The antibody Fv in this study covered a surface of strands and loops on small archaeal modifier protein 2 from Methanosarcinaceae, where exposed hydrophobic side chains lay beside polar and acidic ones. All structures and outcomes here came from computational prediction, and real binding may differ.

The target sequence was: MSKKVHVRIQAGALCGAMEEISEQTVEIGENLTYENLLDILGINDGTVIVLNEGNAVPLDGIISSDKLTVMRVVSGG

The starting antibody was: VH: QVQLQESGPGLVEPSGTLSLTCAVSGGFITDIGLWTWVRQTPGTGLEWIGEILGIGLTSYNPSLKSRVTISVDKSKNQFSLKLSSVIAADTAAYYCARVSLRSLYFDYWGQGTLVTVSS VL: DIQMTQSPSSLSASVGDRVSITCRASQNINNPLNWYQQKPGKAPKLLINAATRLQSGVPSRVSGSGSGTDFTLTISSLQSEDFATYYCQQGYYGSSTFGQGTKVEIK

Co-folded model of the target and the binder:
């Protein structure tokens, strides 16, 4: 059984409010975690924060929402 | 090792503003993760106040949201707490901590600082 | 909005006793449930994350179990250094919530 999750990927850095945003819908199995989703998307989990309605979610938590934001975070800066 | 240390006035007058700073050493405030304030009283136990990403995105406890501001100073590697319109019930030990993106656990804590709201 | 209820609020025990502390969430939080130990005058110390994962340096007599809404911290043979207050904290929803604490006292 699979479910659909709408994912908005955006930069979190201050790059003049101009940033590349992509959106896609991903089919996932039940009981997949947020870090599993990042693996599916080819995104290094050390470089992003996953948000549900503006709140950070634990990367090791099972996905419970149908809409997510993946925000890229600049580190070492 | 990441280390955190709270500083600020230990005494605040009623209706004033509680203002604390957390200095981060052994790591960068811009590293991936969240930075948080938690307070504790014998009567209320541990209470999450709010958190901030190093880029400035905040999330606050709904019960305190109207009075709380958390901010980051990247150049000093510090983040801060301001709590306005304080009352006696805001007397507490205040801790700063780092939040891991795994299970959102708090892995590094400051030593805590007592703030008293005097009447 | 998530309420975390710990039970009991306090207990008295002797060295060598097995003790268990429970934490109940008001709604399903899956496994991101964390346990902390706090001694007087000190900040809390993380013991267990994700319900069952022991932190480095924590003795194996400490264990965690449970999922969903019901979680348990167990100390299989209490030692003198285990007398402290224990807190659970949910780490699934972004607004972190702590249980009210369980004080473990020497009998």
């Amino acid at each position: 059984m699979s479910k659909k999750v709408h994912v908005r990927i955006q930069a979190g850095a201050l790059c003049g409010a101009m940033e590349e945003i992509s959106e896609q819908t991903v089919e996932i199995g039940e009981n997949l975690t947020y870090e599993n989703l990042l693996d599916i998307l080819g995104i290094n989990d050390g470089t992003v924060i996953v948000l549900n309605e503006g709140n950070a979610v634990p990367l090791d938590g099972i996905i419970s929402s149908d809409k997510l934001t993946v925000m890229r975070v600049v580190s070492g800066g | 090792q990441v280390q955190l240390q709270e500083s600020g006035p230990g005494l605040v007058e009623p209706s004033g503003t509680l203002s604390l700073t957390c200095a981060v050493s052994g790591g960068f405030i811009t590293d991936i993760g969240l930075w948080t304030w938690v307070r504790q009283t014998p009567g209320t136990g541990l209470e999450w106040i709010g958190e901030i990403l190093g880029i400035g995105l905040t999330s606050y406890n709904p019960s305190l949201k109207s009075r709380v501001t958390i901010s980051v100073d990247k150049s000093k590697n510090q983040f801060s707490l301001k709590l306005s319109s304080v009352i006696a019930a805001d007397t507490a030990a205040y801790y700063c901590a780092r939040v891991s993106l795994r299970s959102l656990y708090f892995d590094y804590w400051g030593q805590g600082t007592l703030v008293t709201v005097s009447s | 909005d998530i309420q975390m209820t710990q039970s009991p609020s306090s207990l008295s025990a002797s060295v060598g006793d097995r003790v268990s502390i429970t934490c109940r969430a008001s709604q399903n939080i899956n496994n991101p449930l964390n346990w902390y130990q706090q001694k007087p005058g000190k900040a809390p110390k993380l013991l267990i994350n994700a319900a069952t994962r022991l932190q480095s340096g924590v003795p194996s007599r400490v264990s965690g179990s449970g999922s969903g809404t019901d979680f348990t911290l167990t100390i299989s043979s209490l030692q003198s250094e285990d007398f402290a207050t224990y807190y659970c904290q949910q780490g699934y929803y972004g607004s972190s919530t702590f249980g009210q604490g369980t004080k473990v006292e020497i009998k």

Residues were numbered sequentially along each chain, not by an antibody scheme. At the outset, heavy-chain Ile32, Leu53 and Leu101 gathered around target Ile49. The heavy-chain CDR-H3 loop also followed the target from Pro58 to Asp60, while light-chain Pro32 and Tyr92 met Pro58. Each step mutated the template, meaning the best design so far, and was judged against it.

In step 1, heavy-chain R102K + light-chain Y93E was predicted to bind better than the starting design. In CDR-H3, the arginine had formed salt bridges with target Glu35 and Asp45, whereas the lysine rested against Asp60, keeping a positive charge in an acidic neighbourhood. The CDR-L3 tyrosine had lacked a steady contact, and the glutamate only grazed target Asn55 and Ala56. Nearby, light-chain Gly94 gained a backbone hydrogen bond with Ala56, although light-chain Tyr92 lost its bond to target Ile62. Heavy-chain Leu57 also reached target Met71. Neither mutation could be credited alone, and both entered the template.

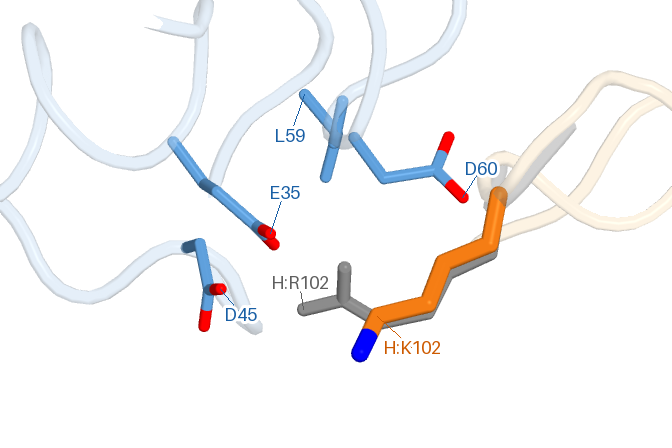
Heavy-chain R102K near target Glu35, Asp45, Leu59 and Asp60, with the old side chain in gray, the new in orange and target residues in blue. In every panel, a dashed line is a polar contact in that particular model; the text counts only contacts that most of the models share.

In step 2, heavy-chain L53F + light-chain P32Y came out far behind in the prediction. The CDR-H2 phenylalanine kept the leucine's contact with target Ile49 and added Val73, which heavy-chain Ile32 no longer touched. The CDR-L1 tyrosine kept the proline's contact with target Pro58, reached Gly61 and hydrogen-bonded to the Ile62 backbone. These added contacts did not explain the loss, though removing a rigid proline may have unsettled its loop. The template was unchanged.

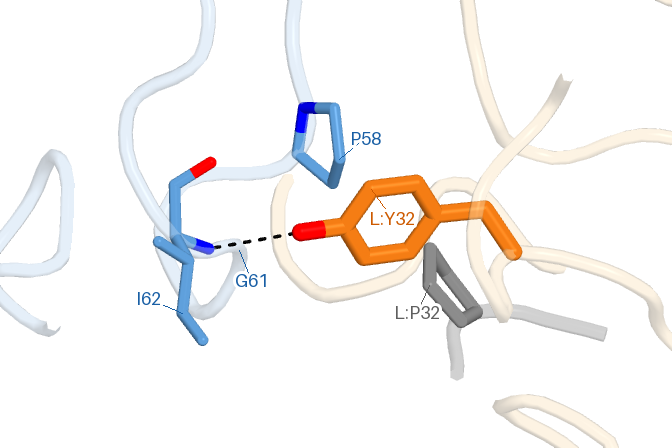
Light-chain P32Y beside target Pro58, Gly61 and Ile62.

Step 3, heavy-chain D31A + G56K, scored below the template in the prediction and was dropped. Alanine gave up the aspartate's faint CDR-H1 contact with target Ser75. In CDR-H2, lysine reached target Ala13, where glycine had made no lasting contact. An alanine offers no partner for a charge, so the new contact may have been worth little.

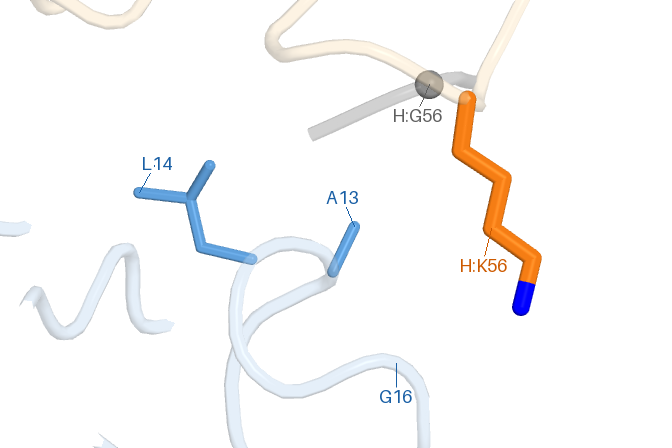
Heavy-chain G56K with target Ala13, Leu14 and Gly16.

With heavy-chain D31N + light-chain Y92W in step 4, predicted affinity fell sharply, and the pair was discarded. Asparagine brushed target Ser75 just as aspartate had. In CDR-L3, tryptophan lay against target Ser64 but lacked the tyrosine's hydrogen bond to it. The bond from light-chain Gly94 to target Ala56 also disappeared, as did the contact of heavy-chain Leu57 with target Met71. The bulkier ring, with no hydroxyl, plausibly disturbed its loop.

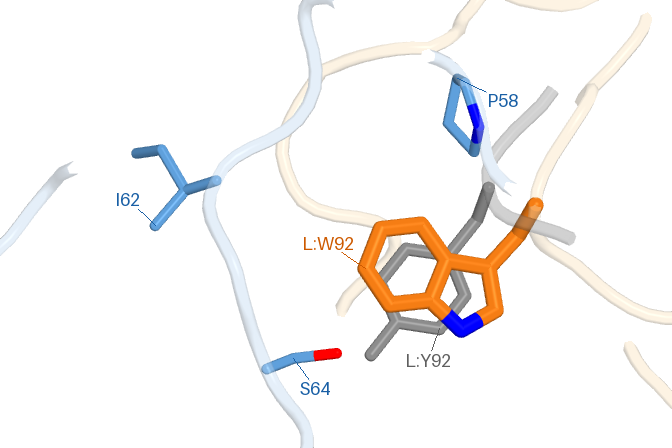
Light-chain Y92W near target Pro58, Ile62 and Ser64.

Step 5 combined heavy-chain S103T + light-chain G91K, which was predicted to bind far worse and was not kept. The CDR-H3 serine had hydrogen-bonded to target Asp60 through both backbone and side chain, and the CDR-L3 glycine had sat at the edge of target Pro58. The variant could not be placed reliably, so its contacts were unknown. Threonine retains a hydroxyl, but its extra methyl group or the long lysine could have crowded this region.

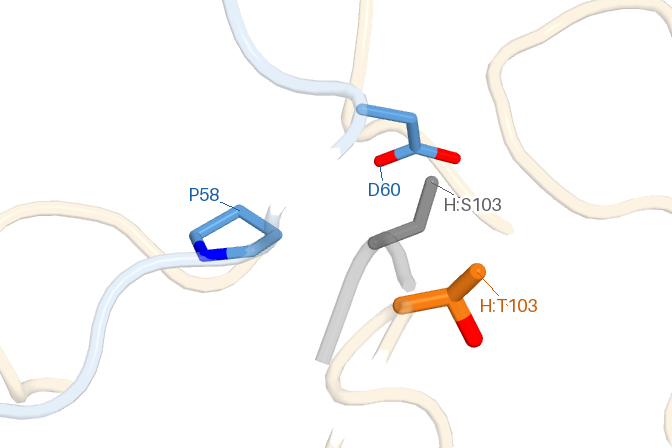
Heavy-chain S103T with target Pro58 and Asp60.

In step 6, heavy-chain I55M + L104I scored far below the template in the prediction and was set aside. In CDR-H2, isoleucine had lightly touched target Gly12, Ala13, Leu14, Met71 and Val73, while methionine settled on Ala13 and Leu14. In CDR-H3, the new isoleucine met target Val57 and Pro58 as leucine had, but light-chain Gly94 lost its bond to Ala56. Both mutations preserved hydrophobic character, suggesting that shape mattered too.

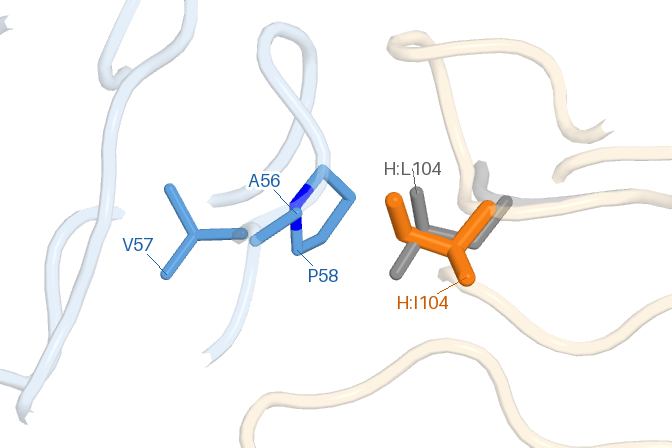
Heavy-chain L104I alongside target Ala56, Val57 and Pro58.

Predicted affinity fell with heavy-chain T30L + K102N in step 7, leaving the template in place. The CDR-H1 threonine had skimmed target Val73, Ser75 and Gly76, and leucine made similarly slight contacts with Leu14, Ser75 and Gly76. Asparagine exchanged the lysine's contact with target Asp60 for glancing ones with Glu35, Leu59 and Asp60. Losing a positive charge among acidic residues was a likely cost.

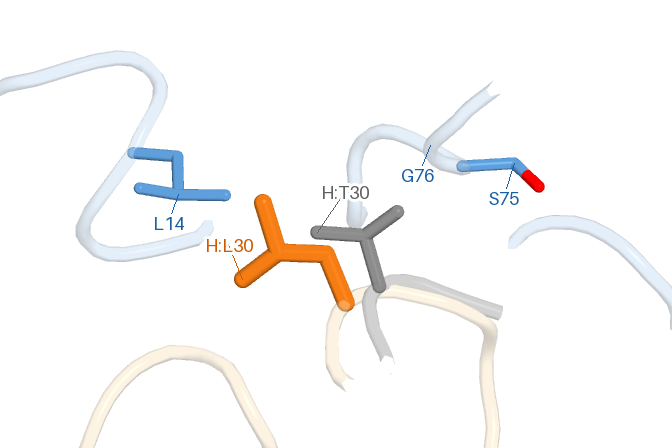
Heavy-chain T30L near target Leu14, Ser75 and Gly76.

In step 8, heavy-chain L101Y + L104Y came out far behind in the prediction and was dropped. The first of these CDR-H3 leucines had nestled against target Ile49 and Leu59, sharing a backbone hydrogen bond with Leu59, while the second covered Val57 and Pro58. No dependable arrangement emerged for the tyrosines. Their larger, polar-tipped rings may not have fitted these central hydrophobic sites.

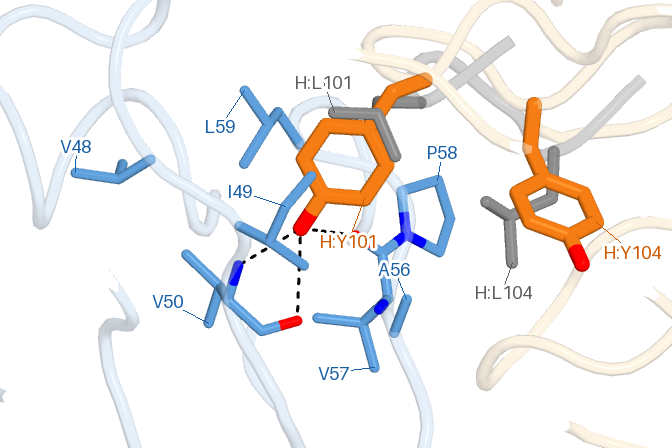
Heavy-chain L101Y + L104Y with target Ile49 and the stretch from Ala56 to Leu59.

Step 9, heavy-chain S103K + light-chain R53Y, was predicted to bind much worse and was not adopted. Both original residues had held target Asp60, the serine by hydrogen bonds and the CDR-L2 arginine by a salt bridge. The variant's position on the target was uncertain. Lysine could in principle pair with aspartate, but it apparently did not compensate for replacing both partners.

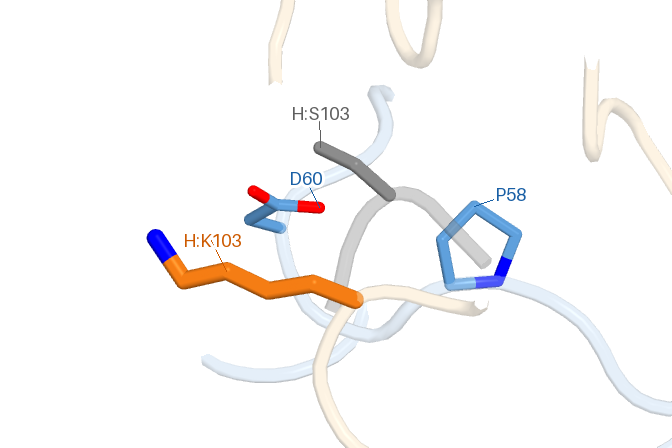
Heavy-chain S103K beside target Pro58 and Asp60.

For heavy-chain G56A + S103N in step 10, predicted affinity fell steeply, and the template stood. The CDR-H2 glycine had made no steady contact, whereas the serine had been bonded to target Asp60. No convincing complex was obtained. Asparagine can donate hydrogen bonds but may have been too long here, or the CDR-H2 turn may have needed the backbone freedom of glycine.

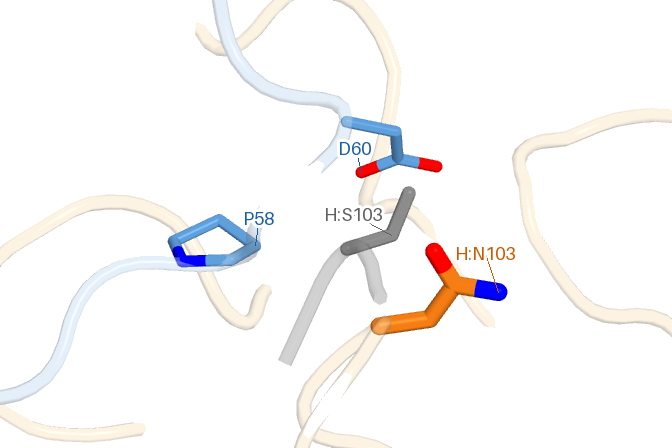
Heavy-chain S103N near target Pro58 and Asp60.

In step 11, heavy-chain L53F + G54I came out ahead in the prediction and became the template. Phenylalanine again extended the leucine's contact with target Ile49 to Val73. Next to it, isoleucine met target Leu14, where glycine had offered no stable contact. Heavy-chain Lys74, in the framework, also leaned on Leu14 and hydrogen-bonded to its backbone, while heavy-chain Leu57 left target Met71. Burying more hydrophobic surface probably helped. Since L53F had also appeared in step 2, its effect could not be read apart from its partner's.

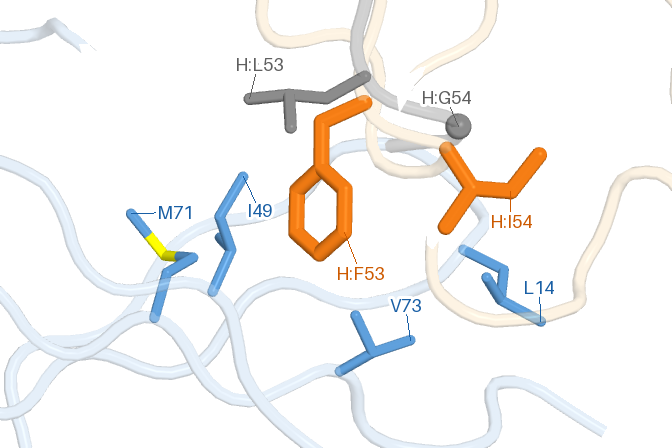
Heavy-chain L53F + G54I against target Leu14, Ile49, Met71 and Val73.

Step 12, heavy-chain S103K + L104Y, scored far below the new template in the prediction and was discarded. It replaced the serine bonded to target Asp60 and the leucine lying over Val57 and Pro58, and the model could not settle on a binding mode. As before, larger side chains seemed a poor fit for this part of CDR-H3.

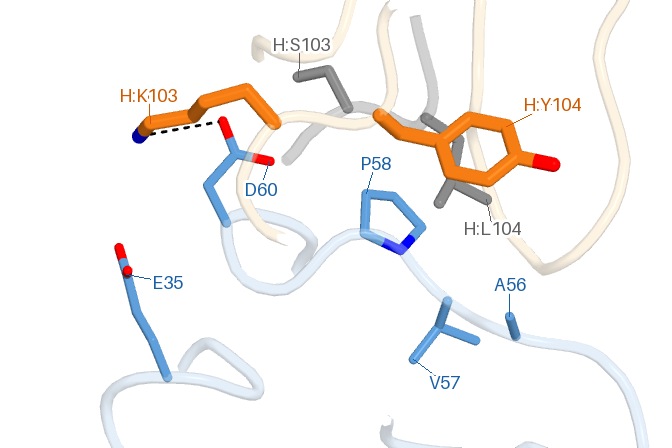
Heavy-chain S103K + L104Y with target Glu35, Val57, Pro58 and Asp60.

In step 13, heavy-chain F53L + light-chain Y92H was predicted to bind far worse and was not kept. Leucine retained target Ile49 but lost Val73, and histidine made no lasting contact where tyrosine had held Ser64. Heavy-chain Leu34 slipped off target Ile49, and heavy-chain Ile55 off Gly12 and Val73. New hydrogen bonds, from the heavy-chain Lys102 backbone to target Leu59 and Asp60 and from light-chain Glu93 to target Tyr34, apparently could not offset these losses.

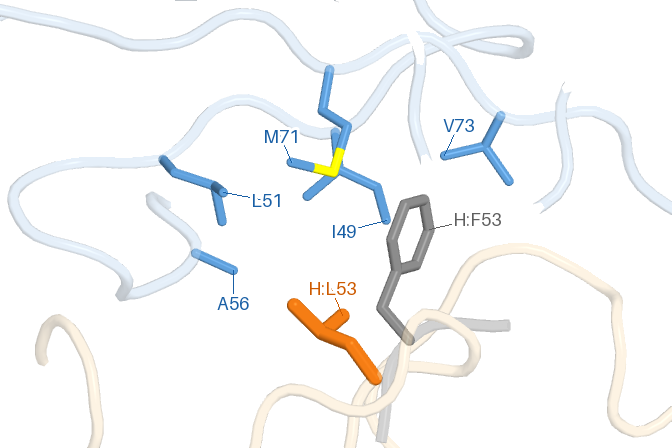
Heavy-chain F53L near target Ile49, Leu51, Met71 and Val73.

Predicted affinity fell greatly in step 14 with heavy-chain S103R + light-chain G94Q, so the template remained. The serine had bonded to target Asp60, and the CDR-L3 glycine had paired backbone to backbone with Ala56. The variant had no trustworthy placement. Both sites seemed to depend on a close backbone approach, which long side chains could obstruct.

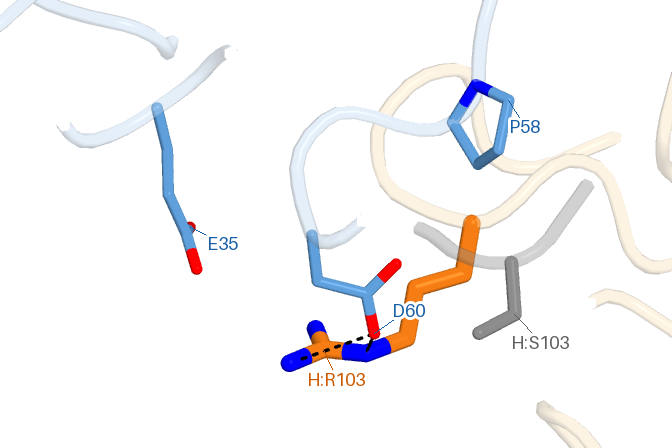
Heavy-chain S103R with target Glu35, Pro58 and Asp60.

Step 15, heavy-chain S59I + L101M, came out behind in the prediction and was dropped. The CDR-H2 serine had grazed target Asn55, and isoleucine merely spread this light contact to Leu51, Gly54 and Ala56. Methionine preserved the leucine's contacts with target Ile49 and Leu59, including the backbone bond, although heavy-chain Leu34 lost Ile49. The flexible methionine may have filled the site less snugly.

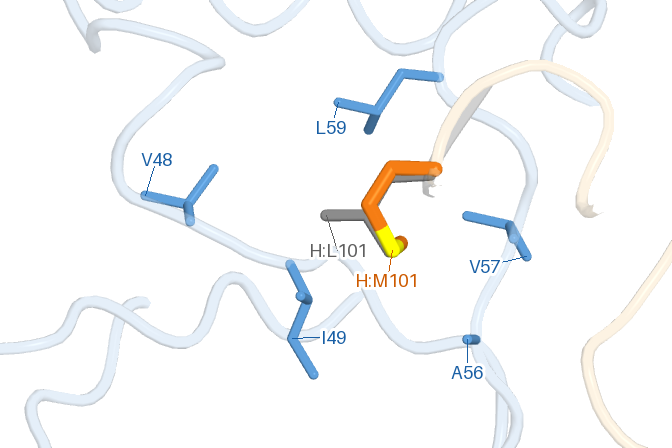
Heavy-chain L101M among target Val48, Ile49, Val57 and Leu59.

In step 16, heavy-chain I55T + K102E was predicted to bind much worse and was set aside. In this template, the isoleucine lay against target Gly12, Ala13, Leu14, Met18, Met71 and Val73, and the lysine formed a salt bridge with Glu35. The variant's contacts could not be modelled with confidence. A hydroxyl in a hydrophobic patch and a negative charge facing glutamate could each have been costly.

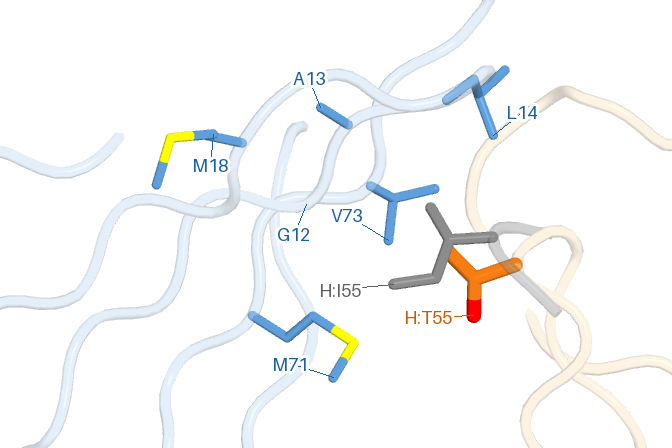
Heavy-chain I55T with target Gly12, Ala13, Leu14, Met18, Met71 and Val73.

Step 17, heavy-chain L57G + S59G, scored far below the template in the prediction and was not adopted. The glycines gave up only slight contacts, the leucine's with target Leu51 and the serine's with Asn55, but the effects spread. Heavy-chain Phe53 traded target Val73 for Leu51, heavy-chain Ile32 gained target Val48, heavy-chain Leu34 left target Ile49, and heavy-chain Lys74 lost its bond to target Leu14. The added flexibility may have loosened CDR-H2.

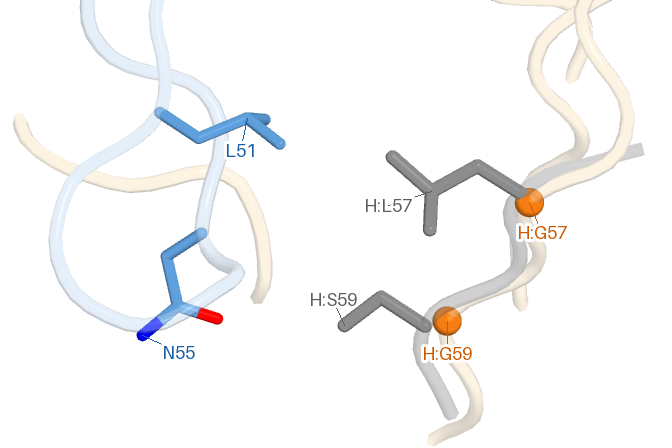
Heavy-chain L57G + S59G beside target Leu51 and Asn55.

With heavy-chain L101G + light-chain G94L in step 18, predicted affinity fell sharply, and the template was retained. One mutation removed the side chain that met target Ile49 and Leu59, and the other added bulk where glycine had bonded to Ala56. No reliable complex resulted, perhaps because the first left a cavity or the second caused a clash.

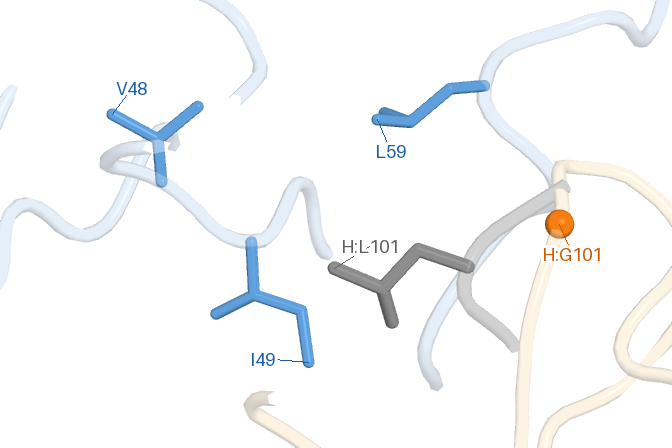
Heavy-chain L101G, laid onto the template's pose, near target Val48, Ile49 and Leu59.

The best design was that of step 11, carrying heavy-chain L53F + G54I + R102K and light-chain Y93E. It was predicted to bind far better than the starting antibody, with moderate confidence in the modelled interface.

Its sequence was: VH: QVQLQESGPGLVEPSGTLSLTCAVSGGFITDIGLWTWVRQTPGTGLEWIGEIFIIGLTSYNPSLKSRVTISVDKSKNQFSLKLSSVIAADTAAYYCARVSLKSLYFDYWGQGTLVTVSS VL: DIQMTQSPSSLSASVGDRVSITCRASQNINNPLNWYQQKPGKAPKLLINAATRLQSGVPSRVSGSGSGTDFTLTISSLQSEDFATYYCQQGYEGSSTFGQGTKVEIK

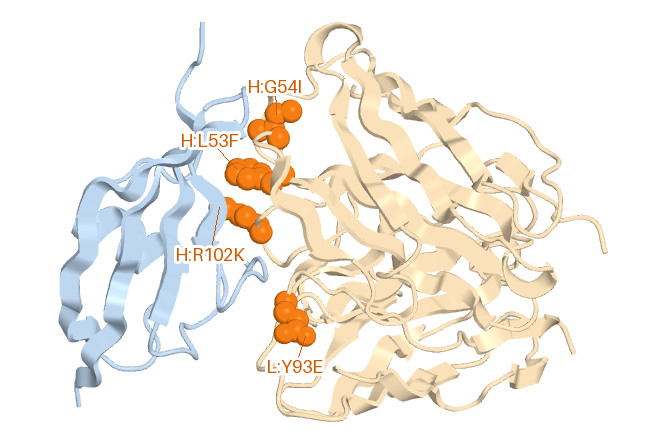
The final complex, with the target in pale blue, the antibody in pale orange and side chains that differ from the start as orange spheres.

Because mutations always came in pairs, the preferences at single positions remained inferences. The predictions favored broad hydrophobic coverage of target Leu14, Ile49, Met71 and Val73 by heavy-chain Phe53, Ile54 and Ile55, supported by heavy-chain Ile32, Leu34 and Lys74. They favored leucines at heavy-chain 101 and 104 over target Ile49 and Val57 to Leu59. On the acidic side, they favored heavy-chain Lys102 near target Glu35, with the small heavy-chain Ser103 and positive light-chain Arg53 holding target Asp60. Light-chain Pro32 suited target Pro58, light-chain Tyr92 supplied a hydroxyl for target Ser64, and light-chain Gly94 allowed backbone pairing with target Ala56. The changes to avoid, by these predictions, were enlarging heavy-chain Ser103 or light-chain Gly94, replacing the CDR-H3 leucines, removing positive charge beside the target's acids, and making CDR-H2 more flexible or its hydrophobic tip more polar.